Researcher: What is the target, and where does the binder sit?

Modeller: It is a BetR domain-containing protein from Propionicimonas paludicola. The binder, a nanobody, is modelled against a patch of helices and adjoining loops. Structures and outcomes alike come from computation here, not from an assay.

Researcher: The target sequence is: MCAMRTNPTATTQRTAAHVRGLIASRNLSRAEVAAAIGMSEAAFGRRVRGQIPFNVDEVEKLAILFGVPASRFLEEVA

The starting nanobody is: QVQLQESGGGLVQAGGSLRLSCVASGRGSIMEQVVWFRQAPGKERKFVAAIALGRTLYAESVKGRFTISRDNAKNTVHLQMNSLKPEDTAVYYCHSRIGEERGFYWGKGTQVTVSS

Backbone model:
Amino acid sequence: MCAMRTNPTATTQRTAAHVRGLIASRNLSRAEVAAAIGMSEAAFGRRVRGQIPFNVDEVEKLAILFGVPASRFLEEVA
Amino acid sequence: QVQLQESGGGLVQAGGSLRLSCVASGRGSIMEQVVWFRQAPGKERKFVAAIALGRTLYAESVKGRFTISRDNAKNTVHLQMNSLKPEDTAVYYCHSRIGEERGFYWGKGTQVTVSS
Repeated sequence: MCAMRTNPTATTQRTAAHVRGLIASRNLSRAEVAAAIGMSEAAFGRRVRGQIPFNVDEVEKLAILFGVPASRFLEEVA
Repeated sequence: QVQLQESGGGLVQAGGSLRLSCVASGRGSIMEQVVWFRQAPGKERKFVAAIALGRTLYAESVKGRFTISRDNAKNTVHLQMNSLKPEDTAVYYCHSRIGEERGFYWGKGTQVTVSS
């Protein structure tokens, strides 16, 4: 029996998509954003690809950095 | 038509202080959020500090030395830089969201030089 792999939740994917969009819209790099929230670029990469969720503290730092309410990261992607 | 303008840069000795300002030009140009970045010659641009939603965020390298603040009456954001070190030498840029629908803007930068 193969070990089952868990898939990222829809919420994890939605949050990652919002962060990717915000990075692009502000013409920032992943490295810059990762540093701003105190995270390595590799760890940030896993989160922005939706592989691992951002935690609450990380979402709050992103909210400050991008100037949006933290709830923005849970909204449906248009 | 909308422009961000930094001011307050200059030459200062190590241990000294500078106060940078970022102001948006144009009627109705409310800075919803402001982030300071800095870039030393030949190096990557790095985050310094941000203010939005009544909250602040600082890079570890500047915590306790720099303070970001907002003057809503003047639509101005300040970066108070104390206990300056030579490694703080860089061009400092403000980056801001202007209004909900007007987009994001970069200032032209202001030079900060800290001599030992």

What holds them together?

Modeller: I number each chain sequentially, without an antibody scheme. The binder's Val35, Phe47, Ala52 and Leu57 cover a helical face formed by target Lys61, Ile64 and Leu65. Binder Arg45 and Arg55 form salt bridges with target Glu32 and Glu60, respectively, and CDR3 lies by target Arg26. Each step is compared with the parent sequence, the best design so far.

Researcher: True or false: Val35→His + Leu53→Phe + Arg97→Ile in the binder strengthens predicted binding.

Modeller: False; predicted binding gets weaker, so the parent sequence stays. His35 adds a backbone hydrogen bond to its contact with target Leu65, and Phe53 rests on target Gly67 and Val68, where leucine only grazed the loop. Ile97 removes a like charge beside target Arg26 but gives up the hydrogen bond to Gly67, and binder Arg45 loses its bond to target Asn27. The losses may outweigh the gains, though no single change can be blamed.

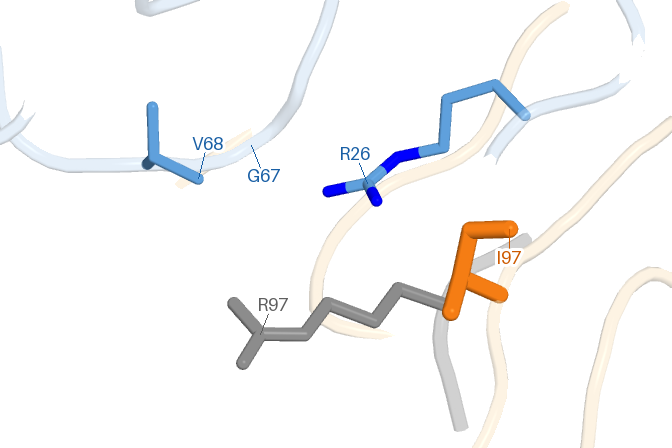
Arg97→Ile near target Arg26, Gly67 and Val68, with the old side chain gray, the new one orange and target residues blue. Throughout, dashed lines are the polar contacts of just the one model drawn; only those that persist from model to model count as bonds in the text.

Researcher: Is Glu32→Ile + Ala52→Lys + Arg102→Pro harmful or helpful?

Modeller: Helpful, the prediction suggests, and this becomes the parent sequence. Ala52 met only target Ile64, whereas the longer lysine also reaches Gly67 and Val68. Binder Ile32 now brushes target Gly67, position 102 still has no stable contact, and binder Gln33 leaves target Phe66. Lysine's reach may explain the gain, but the changes came together.

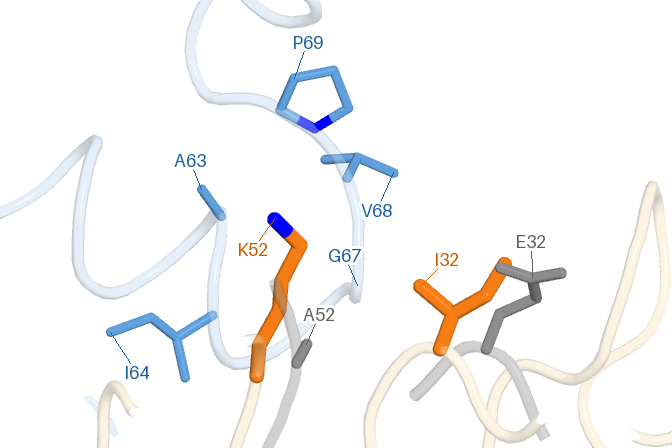
Ala52→Lys and Glu32→Ile near target Ile64, Gly67 and Val68.

Researcher: Claim: the Leu57→Asp variant and the parent sequence are predicted to bind about equally. True or false?

Modeller: False; the variant is predicted to bind far worse and is dropped. Leucine lay against target Lys61 and Ile64, and with aspartate the binder cannot be placed reliably. Despite lysine's charge, this spot probably needs a nonpolar partner for the hydrocarbon parts of those side chains.

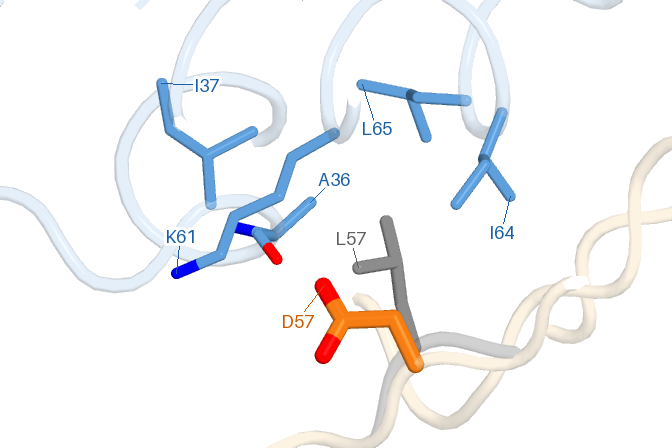
Leu57→Asp laid onto the parent's pose, near target Lys61 and Ile64.

Researcher: True or false: Arg55→Gly + Leu57→Trp + Phe104→Ile strengthens modelled binding.

Modeller: False; it gets far weaker in the model, and the parent sequence stands. Glycine cannot keep Arg55's salt bridge to target Glu60, tryptophan may crowd leucine's place, and the ring against target Arg26 and Phe66 is gone. With no dependable pose, these causes remain guesses.

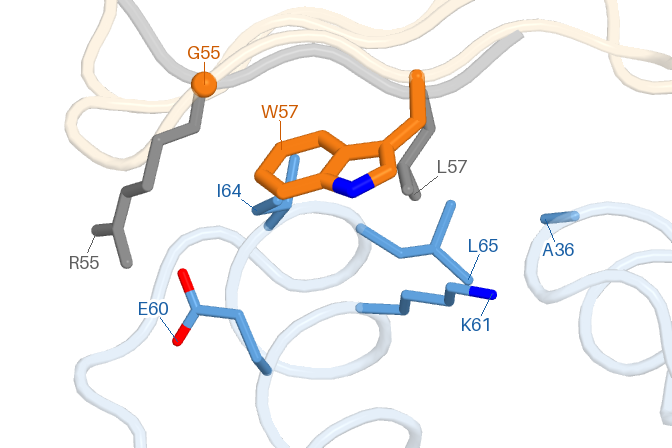
Leu57→Trp and Arg55→Gly laid onto the parent's pose, near target Glu60, Lys61 and Ile64.

Researcher: Is Ile51→Val harmful or helpful?

Modeller: Neither, apparently: predicted binding is about the same, and isoleucine stays. Both residues only skim target Ile64, so trimming a methyl group probably costs little.

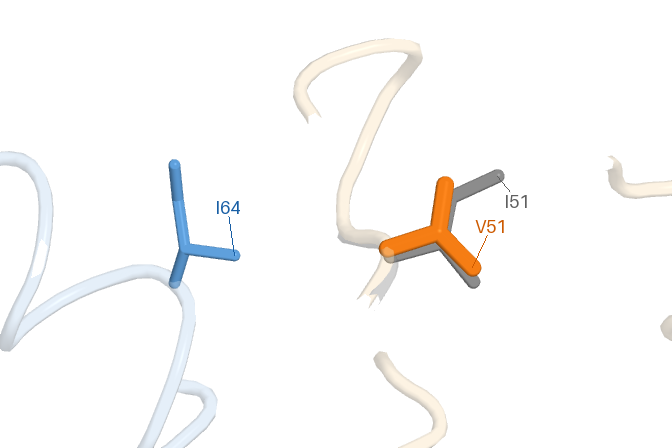
Ile51→Val beside target Ile64.

Researcher: Claim: Arg55→His + Leu57→Phe + Arg97→Leu leaves predicted binding about equal. True or false?

Modeller: False; it is computed to be far worse, and nothing is kept. The old residues supplied the salt bridge to target Glu60, packing against Lys61 and Ile64, and a hydrogen bond to Gly67. Disturbing them together may be too much, but the variant's placement is too uncertain to tell.

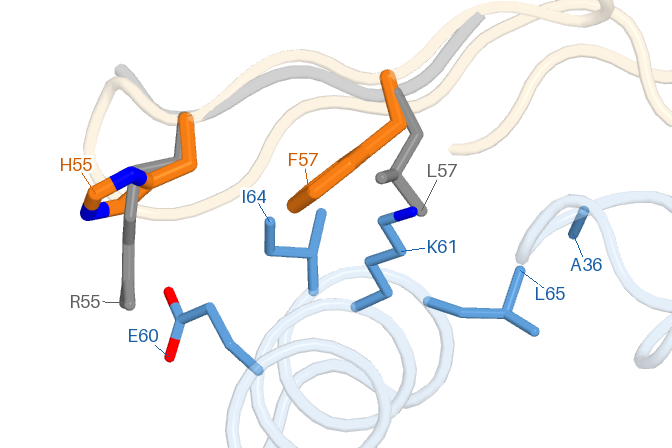
Leu57→Phe and Arg55→His laid onto the parent's pose, near target Glu60, Lys61 and Ile64.

Researcher: True or false: Lys52→Leu strengthens predicted binding.

Modeller: False; predicted binding gets much weaker, so lysine stays. Leucine still meets target Ile64 and Gly67 but loses Val68. A long, flexible chain may fit better than a shorter, branched one, although that contact alone hardly explains so large a drop.

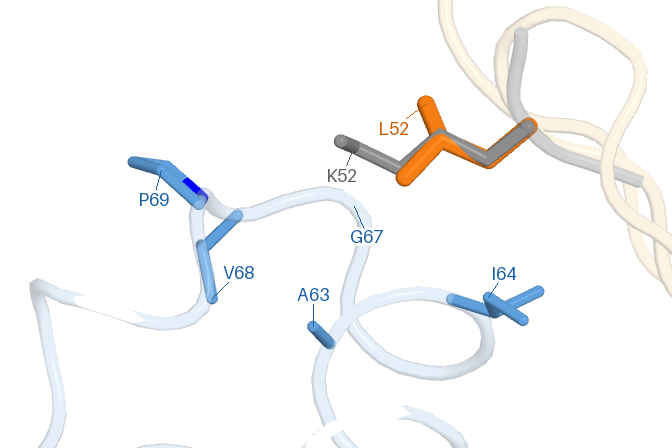
Lys52→Leu near target Ile64, Gly67 and Val68.

Researcher: Is Ile51→Pro + Thr56→Lys + Glu101→Gln harmful or helpful?

Modeller: Very harmful, by prediction, and the variant is set aside with no credible pose. Binder Ile51 and Thr56 only grazed target Ile64, and binder Glu101 had no lasting contact, so lost contacts explain little. Proline might distort the strand leading into CDR2.

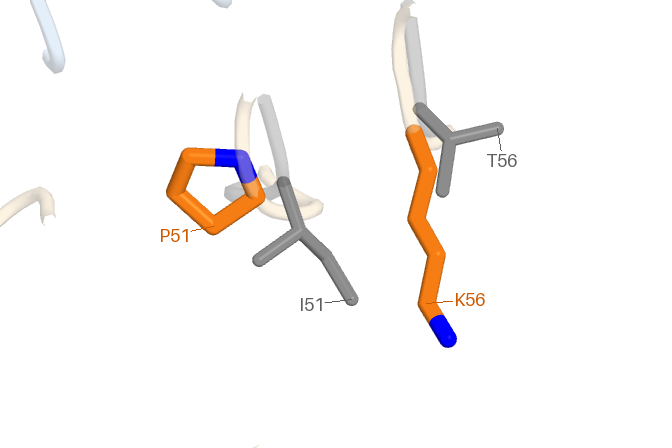
Ile51→Pro and Thr56→Lys, with no target residue close enough to draw.

Researcher: Claim: the Gln33→Asn + Arg97→Val variant matches the parent sequence in predicted binding. True or false?

Modeller: False; it is predicted to bind better and becomes the parent sequence. Gln33 hydrogen-bonded to the backbone of target Leu65, and the shorter asparagine bonds to that of Ile64 too. Val97 trades arginine's hydrogen bond to target Gly67 for packing. Binder Ile32 also settles against Gly67, and binder Phe104 against target Ser25. Shorter side chains may allow a closer fit, though neither change is tested alone.

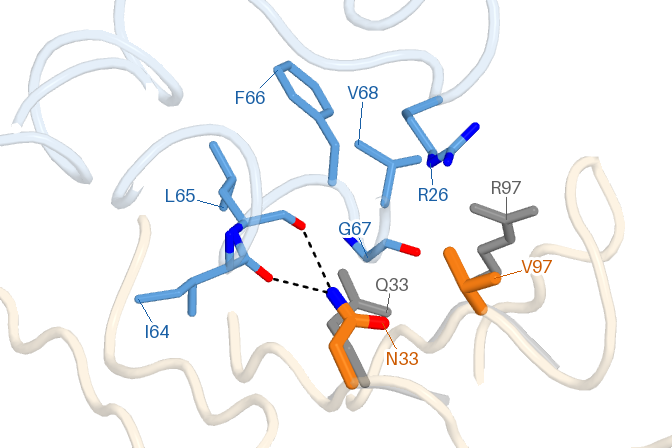
Gln33→Asn and Arg97→Val near target Arg26, Ile64, Leu65 and Gly67.

Researcher: True or false: Leu57→Gln + His95→Tyr strengthens computed binding.

Modeller: False; computed binding gets far weaker, and both are discarded. Gln57 keeps leucine's contacts and adds a hydrogen bond to the backbone of target Ala36. Tyr95 lies against and hydrogen-bonds to target Arg26, which histidine scarcely reached. These contacts don't explain the loss, though burying polar groups can cost more than their bonds repay.

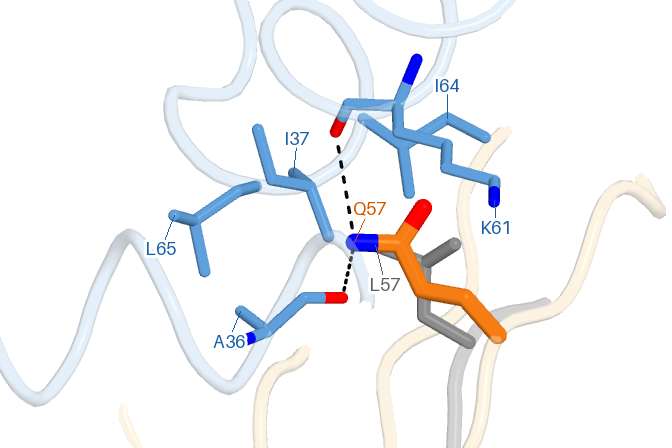
Leu57→Gln near target Ala36, Lys61 and Ile64.

Researcher: Is Phe104→Ser harmful or helpful?

Modeller: Helpful, according to the prediction, and serine joins the parent sequence. The ring rested on target Ser25 and Arg26, which serine hardly reaches, but binder His95 and Val97 now press against Arg26. Removing bulk seems to let these neighbours engage.

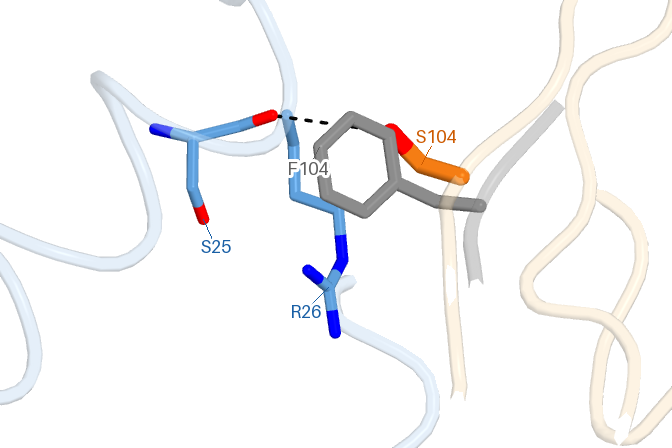
Phe104→Ser beside target Ser25 and Arg26.

Researcher: Claim: Leu57→Asn makes little difference to predicted binding. True or false?

Modeller: False; the variant is expected to bind far worse, so leucine remains. Asparagine keeps the contact with target Lys61 but loses Ile64. Since it is close to leucine in size, polarity is the likely problem.

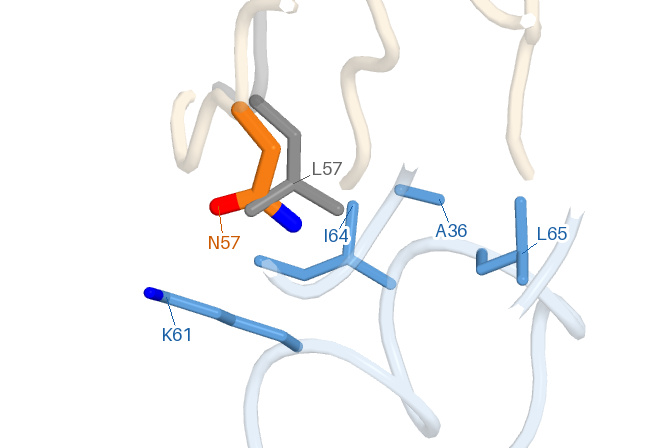
Leu57→Asn near target Lys61 and Ile64.

Researcher: True or false: Ala50→Ile + Ile51→Val + Val97→Tyr strengthens modelled binding.

Modeller: False; modelled binding gets far weaker, with no trustworthy pose, and the parent sequence holds. Positions 50 and 51 lightly touched target Ile64, while Val97 sat against target Arg26 and Gly67. Ile51→Val alone was neutral earlier, so I suspect the added bulk at 50 or 97.

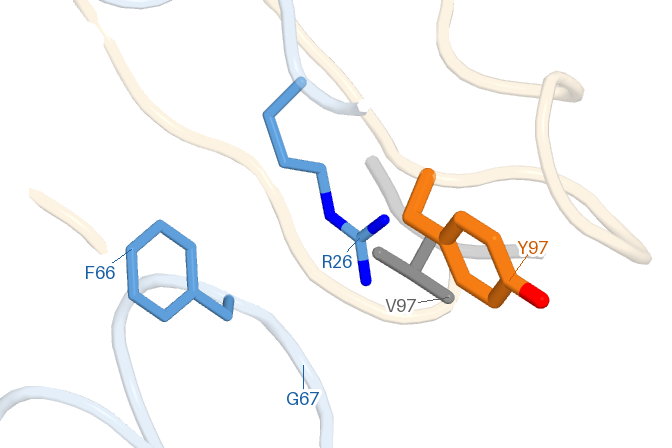
Val97→Tyr near target Arg26, Phe66 and Gly67.

Researcher: Is Leu57→Ile harmful or helpful?

Modeller: Neither, as predicted, so leucine is retained. Isoleucine preserves the contacts with target Lys61 and Ile64 and adds Ala36. A nonpolar chain of this size appears to be enough.

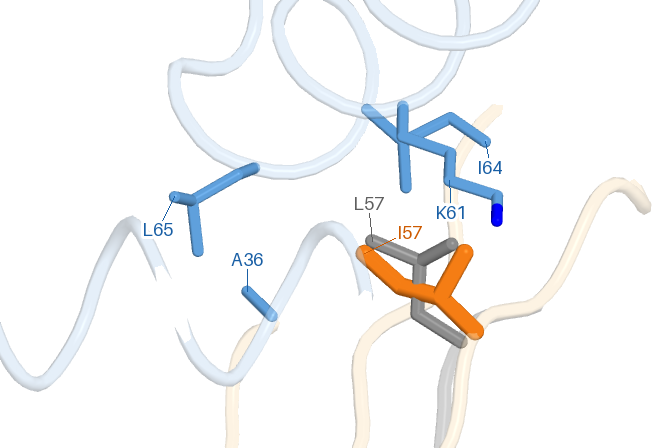
Leu57→Ile near target Ala36, Lys61 and Ile64.

Researcher: Claim: the Ala50→Phe variant and the parent sequence bind about equally in the model. True or false?

Modeller: False; the variant is predicted to bind far worse, and alanine stays. Where alanine just brushed target Ile64, the ring covers Ile64 and Leu65. Binder Phe47 gains contact with target Ala35, and binder His95 and Ser104 engage target Arg26 further. However, binder Ile32 and Asn33 stop packing against target Gly67, and binder Val35 leaves target Leu65. The ring probably wedges its neighbours away.

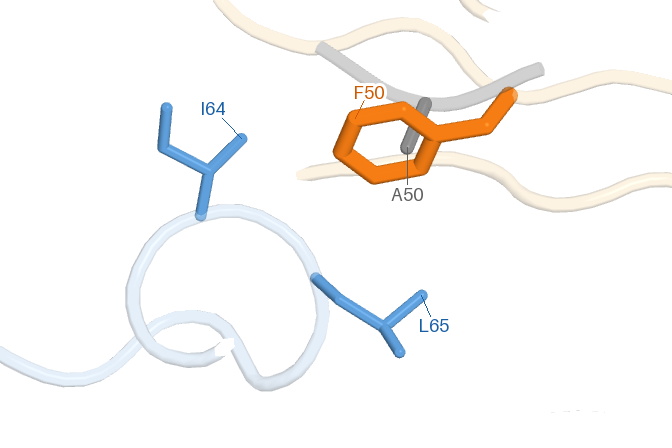
Ala50→Phe beside target Ile64 and Leu65.

Researcher: True or false: Arg55→Ser + Leu57→Tyr + Ser104→Asp strengthens predicted binding.

Modeller: False; predicted binding falls sharply, and none is kept. Serine cannot replace the salt bridge to target Glu60, and tyrosine may be too large beside target Lys61 and Ile64. Ser104 had only glancing contacts, and without a reliable pose the aspartate's role is unclear.

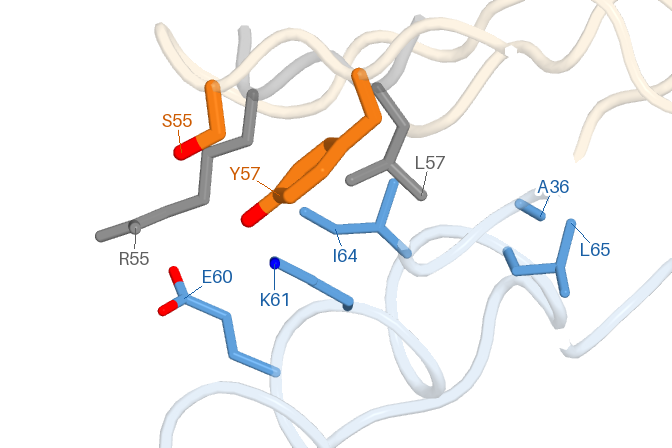
Leu57→Tyr and Arg55→Ser laid onto the parent's pose, near target Glu60, Lys61 and Ile64.

Researcher: Which design is best overall?

Modeller: The one carrying Glu32→Ile + Gln33→Asn + Ala52→Lys + Arg97→Val + Arg102→Pro + Phe104→Ser. It is predicted to bind far better than the start, with a confidently modelled interface.

Its sequence is: QVQLQESGGGLVQAGGSLRLSCVASGRGSIMINVVWFRQAPGKERKFVAAIKLGRTLYAESVKGRFTISRDNAKNTVHLQMNSLKPEDTAVYYCHSVIGEEPGSYWGKGTQVTVSS

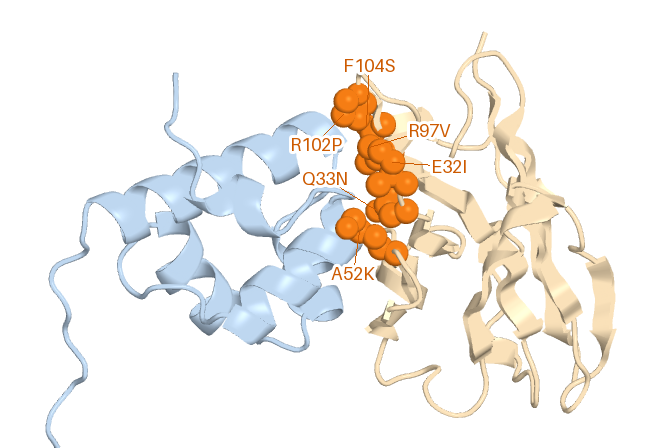
The final complex, with the target pale blue, the binder pale orange and side chains that differ from the start as orange spheres.

Researcher: What does this target want from a binder?

Modeller: Around target Ile64, the predictions favor leucine or isoleucine at binder position 57 and lysine's long chain at 52. Along the target backbone from Ile64 to Gly67, they favor a hydrogen-bonding Asn33 with nonpolar Ile32 and Val97, though each arrived alongside other changes. A small Ser104 seems to give binder His95 and Val97 access to target Arg26.

The best design also keeps the salt bridges from binder Arg45 and Arg55, and nonpolar cover of target Leu28 and Leu65 by binder Val35, Phe37, Phe47 and Trp106, none of them tested alone.

The predictions argue most directly against aspartate or asparagine at 57, leucine at 52 and phenylalanine at 50. Aromatics at 57 and replacements of Arg55 also fare badly, but always occur together. Overall, the predictions favor side chains that fit alongside their neighbours over ones that simply add contacts.